The target is a DUF2383 domain-containing protein from Planctomycetota.

Target sequence: MNHQADIDTLNALLAAEYGSLVHRLAEAGAHVTWPAAGDHQIVQQMLRETQAHQAALAEAILRLRGAPRPPTYPTSVGGVHYLKLSFLMPQVIANVRNLVRLYEAARVVDKAAAQVVRRHLDDHRRHLTELERLHATLPRQAS

Starting minibinder: MTERERLEARLERLRERFEELEAEYVRLMKEFRKAENEKEIEDTAKQILRVLNEIINVKADILEVRNRL

Predicted structure:
């Protein structure tokens, strides 16, 4: 009974994680030279952490005897062409900022599930900081 | 065979795999809901997590192929 509200909250977070744009950033980033030597690895680590979030949320839902919502088949056409990082980065930042907002608003009673939510919130806050730094360092048109 | 034809063939295989995994997820969730003994619950939950992870990976592959089309 109390678990159903937690299950619903966790499933809403899971659905939002499925919509993460970090994978598009990782794809676009594979084809460009990042300003700093470690920037590629930072983006790859964000991708791995976002994927791990999906598994951890599904596990938490199952522990509460809920049904984790599976990803839906992507019916829309994805990006048609490689996009410049300058066009993509603001969208990824807005997406991660929305994830931070959703996690901050989440109210979960189960202690183990609440710990998962706190860990993921910390991760997304760190991702947001790193994305903002990466965006600020992208090449500008002015010398 | 052209690159487009190869990508379209791969997309079709990925769609079929996605459907197979969805059916497996439904089957495993039925087992999970019926399970009463702790070992069966844990084993079925592990299988569900593996299937969900495969669905996530197949979705990522579908999106990658569509981006190249």
């Amino acid at each position: 009974m109390n678990h159903q509200a937690d299950i619903d909250t966790l499933n809403a977070l899971l659905a939002a994680e499925y919509g993460s744009l970090v994978h598009r950033l990782a794809e676009a980033g594979a084809h460009v030279t990042w300003p700093a030597a470690g920037d590629h690895q930072i983006v790859q680590q964000m991708l791995r952490e976002t994927q791990a979030h999906q598994a951890a949320l599904a596990e938490a839902i199952l522990r509460l005897r809920g049904a984790p919502r599976p990803p839906t088949y992507p019916t829309s056409v994805g990006g048609v062409h490689y996009l410049k990082l300058s066009f993509l980065m603001p969208q990824v930042i807005a997406n991660v900022r929305n994830l931070v907002r959703l996690y901050e608003a989440a109210r979960v009673v189960d202690k183990a599930a609440a710990q998962v939510v706190r860990r993921h919130l910390d991760d997304h806050r760190r991702h947001l900081t790193e994305l903002e730094r990466l965006h600020a360092t992208l090449p500008r048109q002015a010398s | 065979m052209t690159e487009r034809e190869r990508l379209e063939a791969r997309l079709e295989r990925l769609r079929e795999r996605f459907e197979e995994l969805e059916a497996e997820y439904v089957r495993l969730m039925k087992e999970f809901r019926k399970a009463e003994n702790e070992k069966e619950i844990e084993d079925t939950a592990k299988q569900i997590l593996r299937v969900l992870n495969e669905i996530i990976n197949v979705k990522a592959d579908i999106l990658e192929v569509r981006n190249r089309l």

Every structure and outcome here is a computer prediction, and none comes from a measurement of binding.

What does F32Y/L49Y/K59R do to the starting design? The binder's Phe32 lies against target Leu62 and Arg65, and its Leu49 against target Ala58, Glu59 and Leu62. Its Lys59 touches target Pro74 and hydrogen-bonds to the backbone of target Tyr18.

Prediction: The variant comes out far behind, and the start remains the parent. Tyr32 loses target Leu62 and a backbone hydrogen bond to Arg65, while Tyr49 loses target Ala58. Arg59 keeps the old contacts and adds others, so the likelier problem is fitting bulkier, more polar side chains around the target's Leu62.

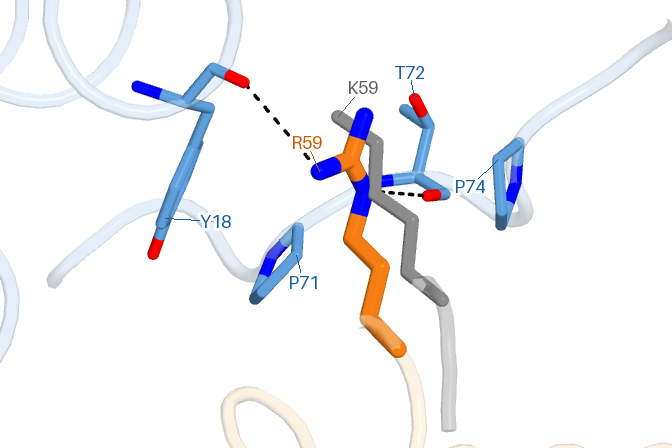
K59R beside target Tyr18, Pro71, Thr72 and Pro74, with the old side chain gray, the new one orange and the target blue. Each close-up shows one of several predicted models, with close polar atoms joined by dashes; the text follows the consensus of the predictions, so the two can differ.

How does F18Y/F32W/I55V fare? Besides Phe32, this round changes the binder's Phe18, which rests on target Thr72 and Tyr73, and Ile55, which meets target Pro71.

Prediction: It lands far behind and is dropped. The binder's new Tyr18 hydrogen-bonds to the target backbone and Val55 still reaches Pro71, but Trp32 loses the backbone bond to target Arg65, and binder Ile41 loses that arginine too. Both rounds enlarge Phe32, which makes it a suspect, though neither isolates it.

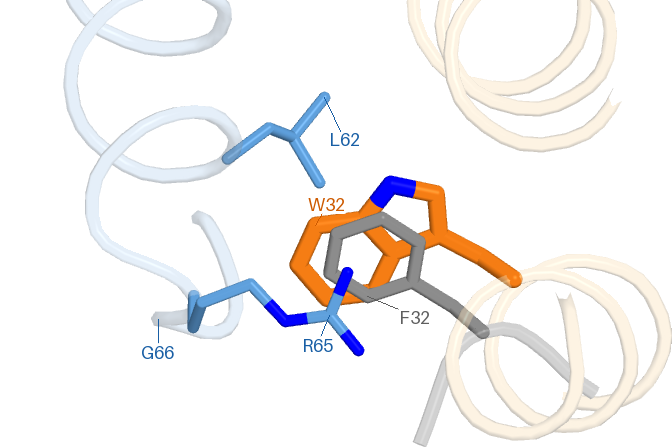
F32W with target Leu62, Arg65 and Gly66.

What about L69I, at the binder's last residue, where leucine has no lasting contact with the target?

Prediction: The two come out level, and the parent stays. Isoleucine makes no lasting contact either, so the target probably cannot tell them apart.

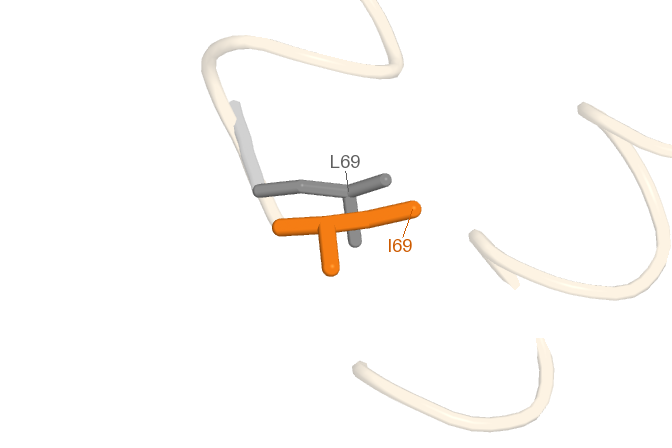
L69I, with no target residue near enough to draw.

Where does F18W/A23G/I62V land? The binder's Phe18 and Ile62 sit on different helices but share target Tyr73, with Ile62 also touching Pro74. Binder Ala23 is off the interface.

Prediction: This design comes out ahead and becomes the parent. Trp18 spans the target loop from Pro71 to Pro74, Val62 keeps the isoleucine's partners, and Gly23 stays clear. A broad ring suits the flat faces of proline and tyrosine, but the gain cannot be assigned to one substitution.

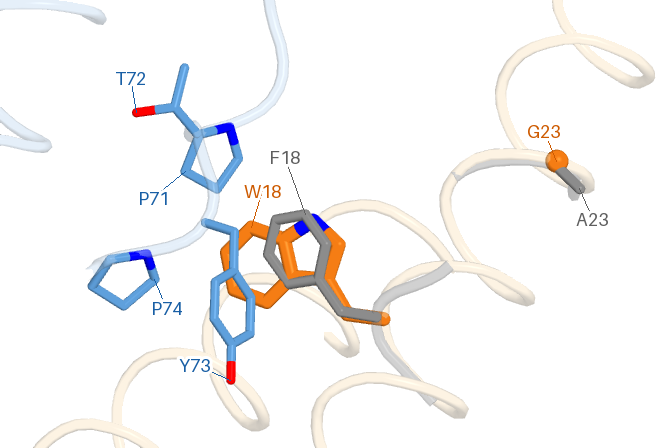
F18W and A23G, shown with target Pro71, Thr72, Tyr73 and Pro74.

What happens with A60E, on the binder's second helix, where the small alanine makes no steady contact?

Prediction: The substitution comes out ahead and is carried forward. Glu60 reaches target His23 and forms a salt bridge with target Arg24, while binder Ile56 and Lys59 pick up target Pro71. The new charge pair probably outweighs any repulsion from the target's nearby Glu27.

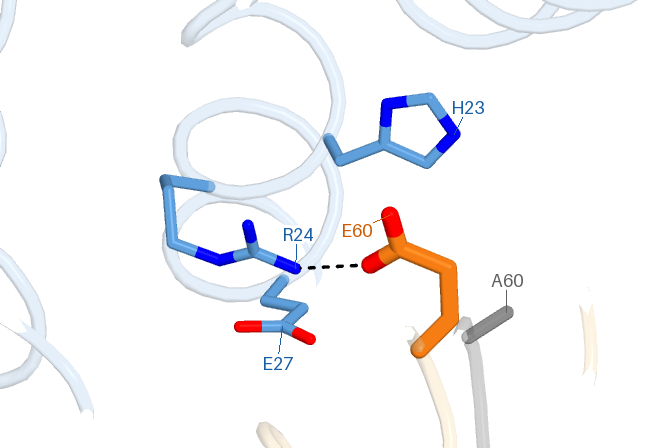
A60E with target His23, Arg24 and Glu27.

How does R15E/L63I/R66K compare? The binder's Arg15 leans on target Tyr73, and Leu63 on target Arg24, Pro74 and Val77. Binder Arg66 hydrogen-bonds to the target backbone at Pro74 and Thr75.

Prediction: It finishes even with the parent, which is kept. Glu15 adds a hydrogen bond to target Tyr73, Ile63 loses Val77, and Lys66 gives up Thr75 while reaching Tyr73 and Val77. These gains and losses may simply cancel.

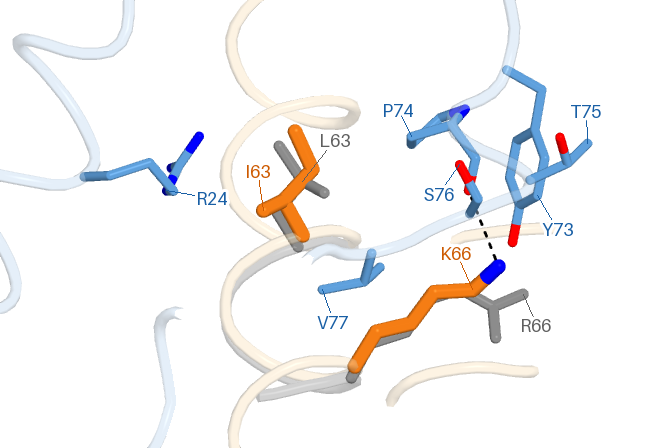
R66K and L63I with target Arg24 and the loop from Tyr73 to Val77.

What does N67M do? In the parent, binder Asn67 touches target His81 and Tyr82, with a backbone hydrogen bond to the latter.

Prediction: The result is a tie, so asparagine stays. Met67 meets target Arg24, Val77 and His81, and the backbone bond moves to His81. This end of the helix seems able to swap partners at little cost.

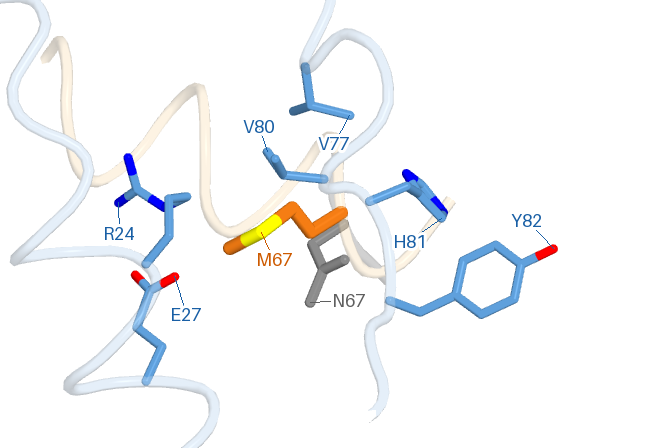
N67M among target Arg24, Val77, His81 and Tyr82.

What comes of M29S/K59E/E60T? The binder's Met29 covers target Ala67, Lys59 bonds to the backbone of target Tyr18, and Glu60 pairs with target Arg24.

Prediction: The variant falls far behind and is discarded. Ser29 only grazes target Ala67, the binder's Glu59 loses the hydrogen bond, and Thr60 has no steady partner. A carboxylate cannot donate to a backbone carbonyl as lysine can, and threonine cannot form a salt bridge. Any of these losses could contribute.

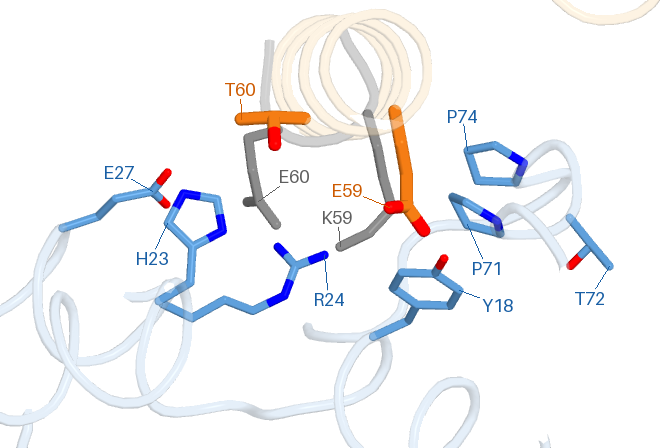
K59E and E60T with target Tyr18, His23, Arg24, Pro71 and Pro74.

How about L11I, where the binder's leucine only brushes target Tyr73?

Prediction: Neither design pulls ahead, and the parent is unchanged. Ile11 brushes the same ring, apparently too lightly for its shape to matter.

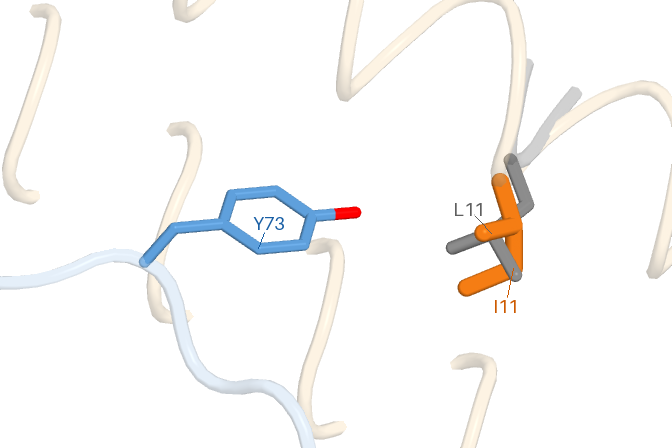
L11I near target Tyr73.

What does E22I/I56Q/K59R bring? The binder's Glu22 has no steady partner, and Ile56 sits against target Tyr18, Gln54 and Pro71. Binder Lys59 bonds to the Tyr18 backbone and touches target Pro71 and Pro74.

Prediction: The trio comes out ahead and becomes the parent. Ile22 settles on target Pro70, and Gln56 gives up Gln54 but joins Arg59 in hydrogen-bonding to the backbone of target Tyr18. A nonpolar neighbor for the proline and another partner for that backbone are both plausible benefits, though their shares are unknown.

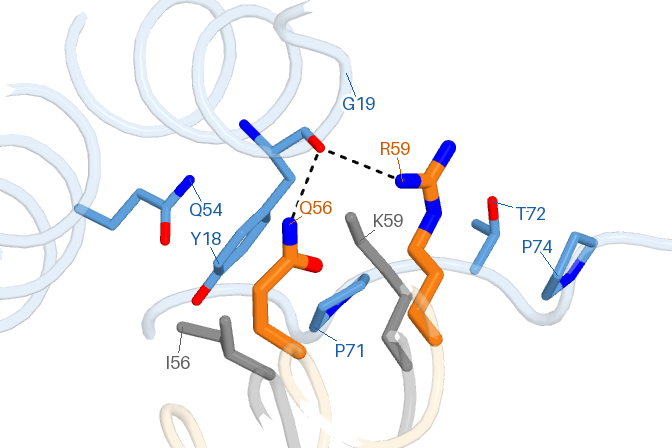
K59R and I56Q with target Tyr18, Gln54, Pro71 and Pro74.

How does M29F/A35S/I48M do? Binder Met29 contacts target Ala67, Ala35 in the binder's loop skims target Arg65, and binder Ile48 rests on target Leu62.

Prediction: It comes out behind, so the parent holds. Phe29 adds target Gly66 and the other substitutions keep their partners. However, binder Ile41 loses target Arg65, and Gln56 loses its bond to target Tyr18. The binder may sit slightly differently, but the contacts do not reveal which substitution is responsible.

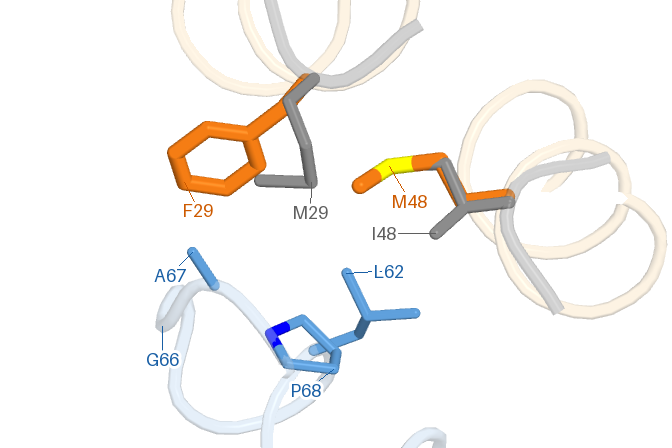
M29F and I48M with target Leu62, Gly66, Ala67 and Pro68.

What is the effect of I41V/I48L/R66W? The binder's Ile41 and Ile48 touch target Arg65 and Leu62 respectively, while Arg66 bonds to the target backbone at Pro74 and Thr75.

Prediction: The variant draws level and is not kept. Val41 pulls back from Arg65, Leu48 stays on Leu62, and Trp66 lies along target Thr75, Ser76 and Val77. Its broad surface may make up for the lost hydrogen bonds.

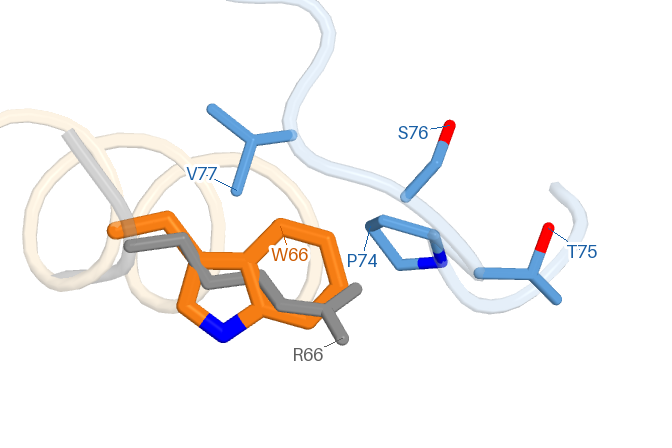
R66W with target Pro74, Thr75, Ser76 and Val77.

Where does R15K/W18F/I55Q leave things? All three binder positions face one target loop: Arg15 at Tyr73, Trp18 at Pro71 through Tyr73, and Ile55 at Pro71.

Prediction: It ties with the parent, which continues. Lys15 and Gln55 keep their partners. Phe18 loses target Pro71 and binder Ile22 loses Pro70, while binder Arg59 gains a bond to the Thr72 backbone. Tryptophan's extra reach looks dispensable in this setting.

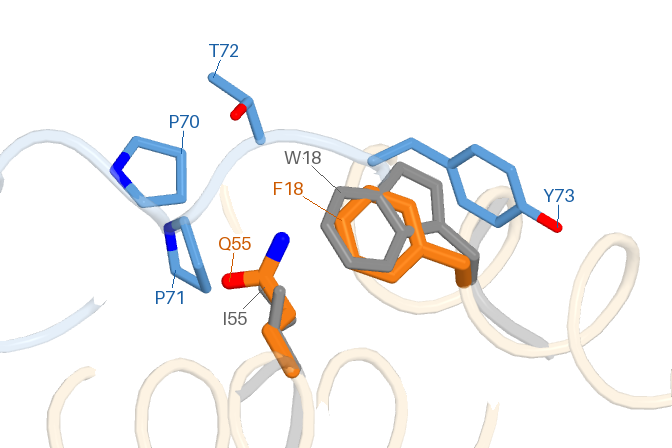
W18F and I55Q with target Pro70, Pro71, Thr72 and Tyr73.

What about A35S/R59K/V62I? Binder Ala35 grazes target Arg65, Arg59 bonds to the backbone of target Tyr18, and Val62 meets target Tyr73 and Pro74.

Prediction: Again the comparison is even, with no change of parent. Each new residue keeps the old one's contacts. Since this round reverses K59R and I62V, neither seems essential to the earlier gains.

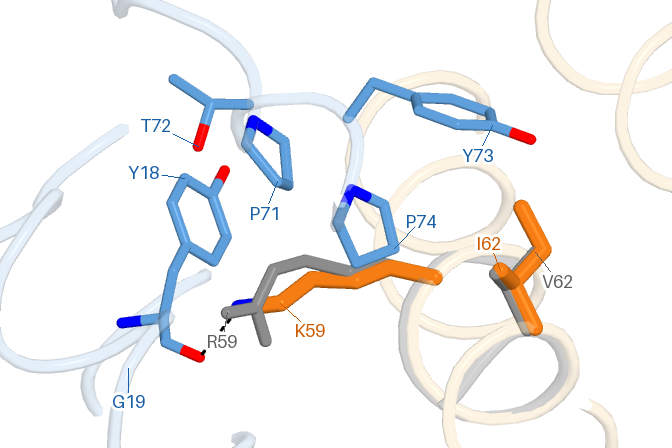
R59K and V62I with target Tyr18, Tyr73 and Pro74.

How does R33V/A45V/N67M turn out? These binder residues make only glancing contacts: Arg33 with target Arg65 and Ala67, Ala45 with Leu62, and Asn67 with Arg24, Val77, Gly78 and Tyr82.

Prediction: The design runs level and is set aside. Val45 now presses on target Leu62 and Met67 on Val77 and His81, while Val33 stays marginal and binder Ile41 loses Arg65. Extra nonpolar contact at these edges appears to bring little net benefit.

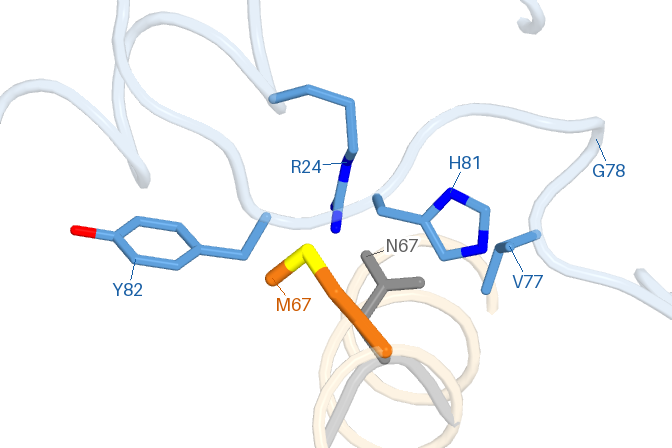
N67M with target Arg24, Val77, Gly78, His81 and Tyr82.

What does W18H do by itself, replacing the binder ring that covers target Pro71, Thr72 and Tyr73?

Prediction: Histidine comes out even with tryptophan, which stays. His18 touches only target Tyr73. A ring against that tyrosine may be enough, which leaves the gain from F18W/A23G/I62V without a clear explanation.

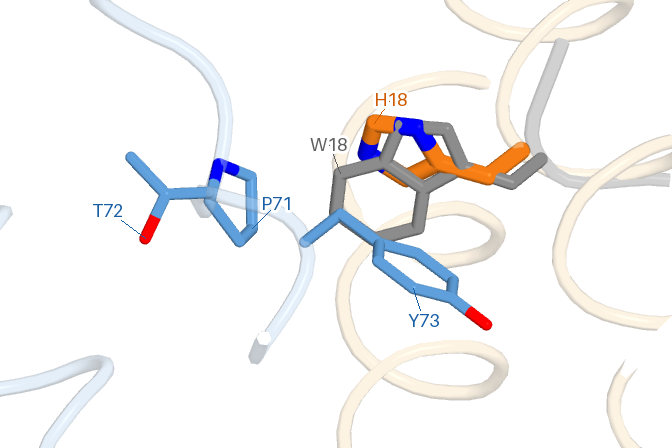
W18H with target Pro71, Thr72 and Tyr73.

What follows from Y25F/M29W/V62L? Binder Tyr25 lies on target Pro70 and hydrogen-bonds to the Pro68 backbone. Binder Met29 touches target Ala67, and Val62 touches Tyr73 and Pro74.

Prediction: The variant neither leads nor trails, so the parent remains. Phe25 loses the hydrogen bond, Trp29 spreads over target Leu62, Gly66 and Ala67, and the binder's Leu62 keeps the valine's contacts. Added packing may offset the missing bond, and bulk at position 29 is evidently tolerable here.

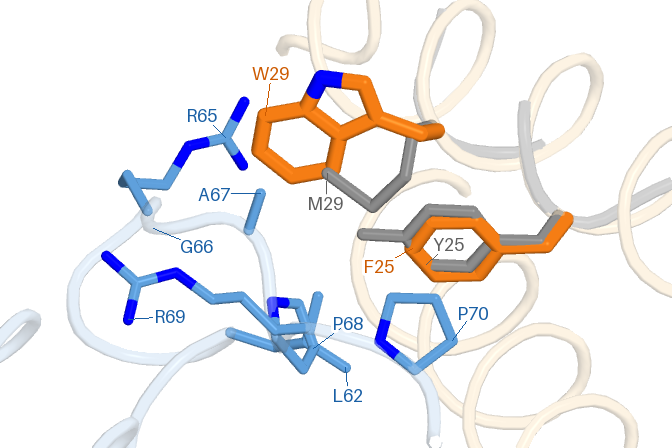
M29W and Y25F with target Leu62 and the stretch from Arg65 to Pro70.

How does I41E fare, putting an acid where the binder's isoleucine leans on target Arg65?

Prediction: It comes out level, and isoleucine is retained. Glu41 forms a salt bridge with Arg65, but binder Phe32 loses its backbone hydrogen bond to the same residue. One interaction probably just replaces another.

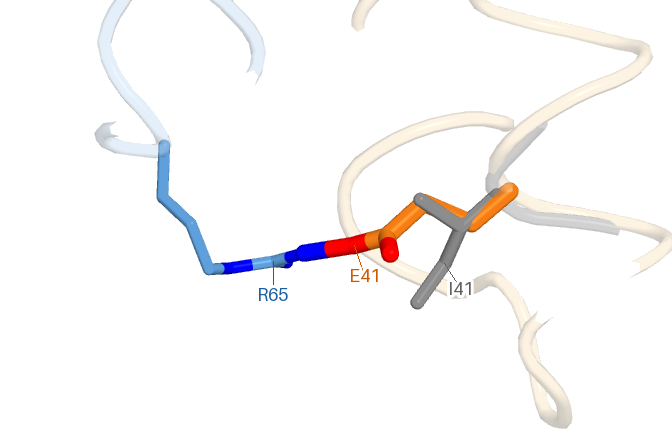
I41E with target Arg65.

The best design overall carries F18W/E22I/A23G/I56Q/K59R/A60E/I62V. It comes out far ahead of the start in the prediction, and its interface is modelled with confidence.

Final sequence: MTERERLEARLERLRERWEELIGEYVRLMKEFRKAENEKEIEDTAKQILRVLNEIQNVREDVLEVRNRL

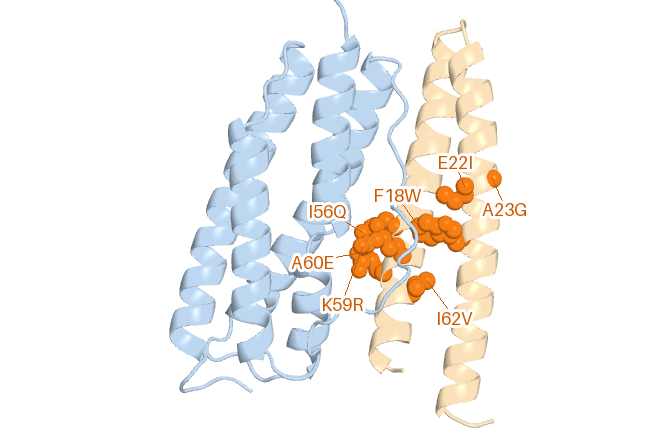
The final complex, with the target pale blue, the binder pale orange and the side chains that differ from the start as orange spheres.

The predictions favor a binder that covers the target's proline-rich loop, from Pro68 to Pro74, with rings and nonpolar side chains. Binder positions 18 and 25 supply the rings, supported by Ile22, Leu52, Ile55 and a branched aliphatic residue at 62. Exact size seems flexible at 18 and 62. Around the target's Leu62, the predictions favor keeping binder Phe32 and Leu49, with isoleucine or leucine at 48.

Among polar contacts, they favor glutamate at binder position 60 facing target Arg24, the only gain traced to a single substitution. They also favor lysine or arginine at 59, with glutamine at 56, to hydrogen-bond to the backbone of target Tyr18. Changes at binder positions 11, 15, 41, 66, 67 and 69 make little predicted difference.

The changes to avoid are known only from combinations: larger rings at 32, tyrosine at 49, M29F/A35S/I48M, and shrinking Met29 while removing the basic side chain at 59 and the acid at 60.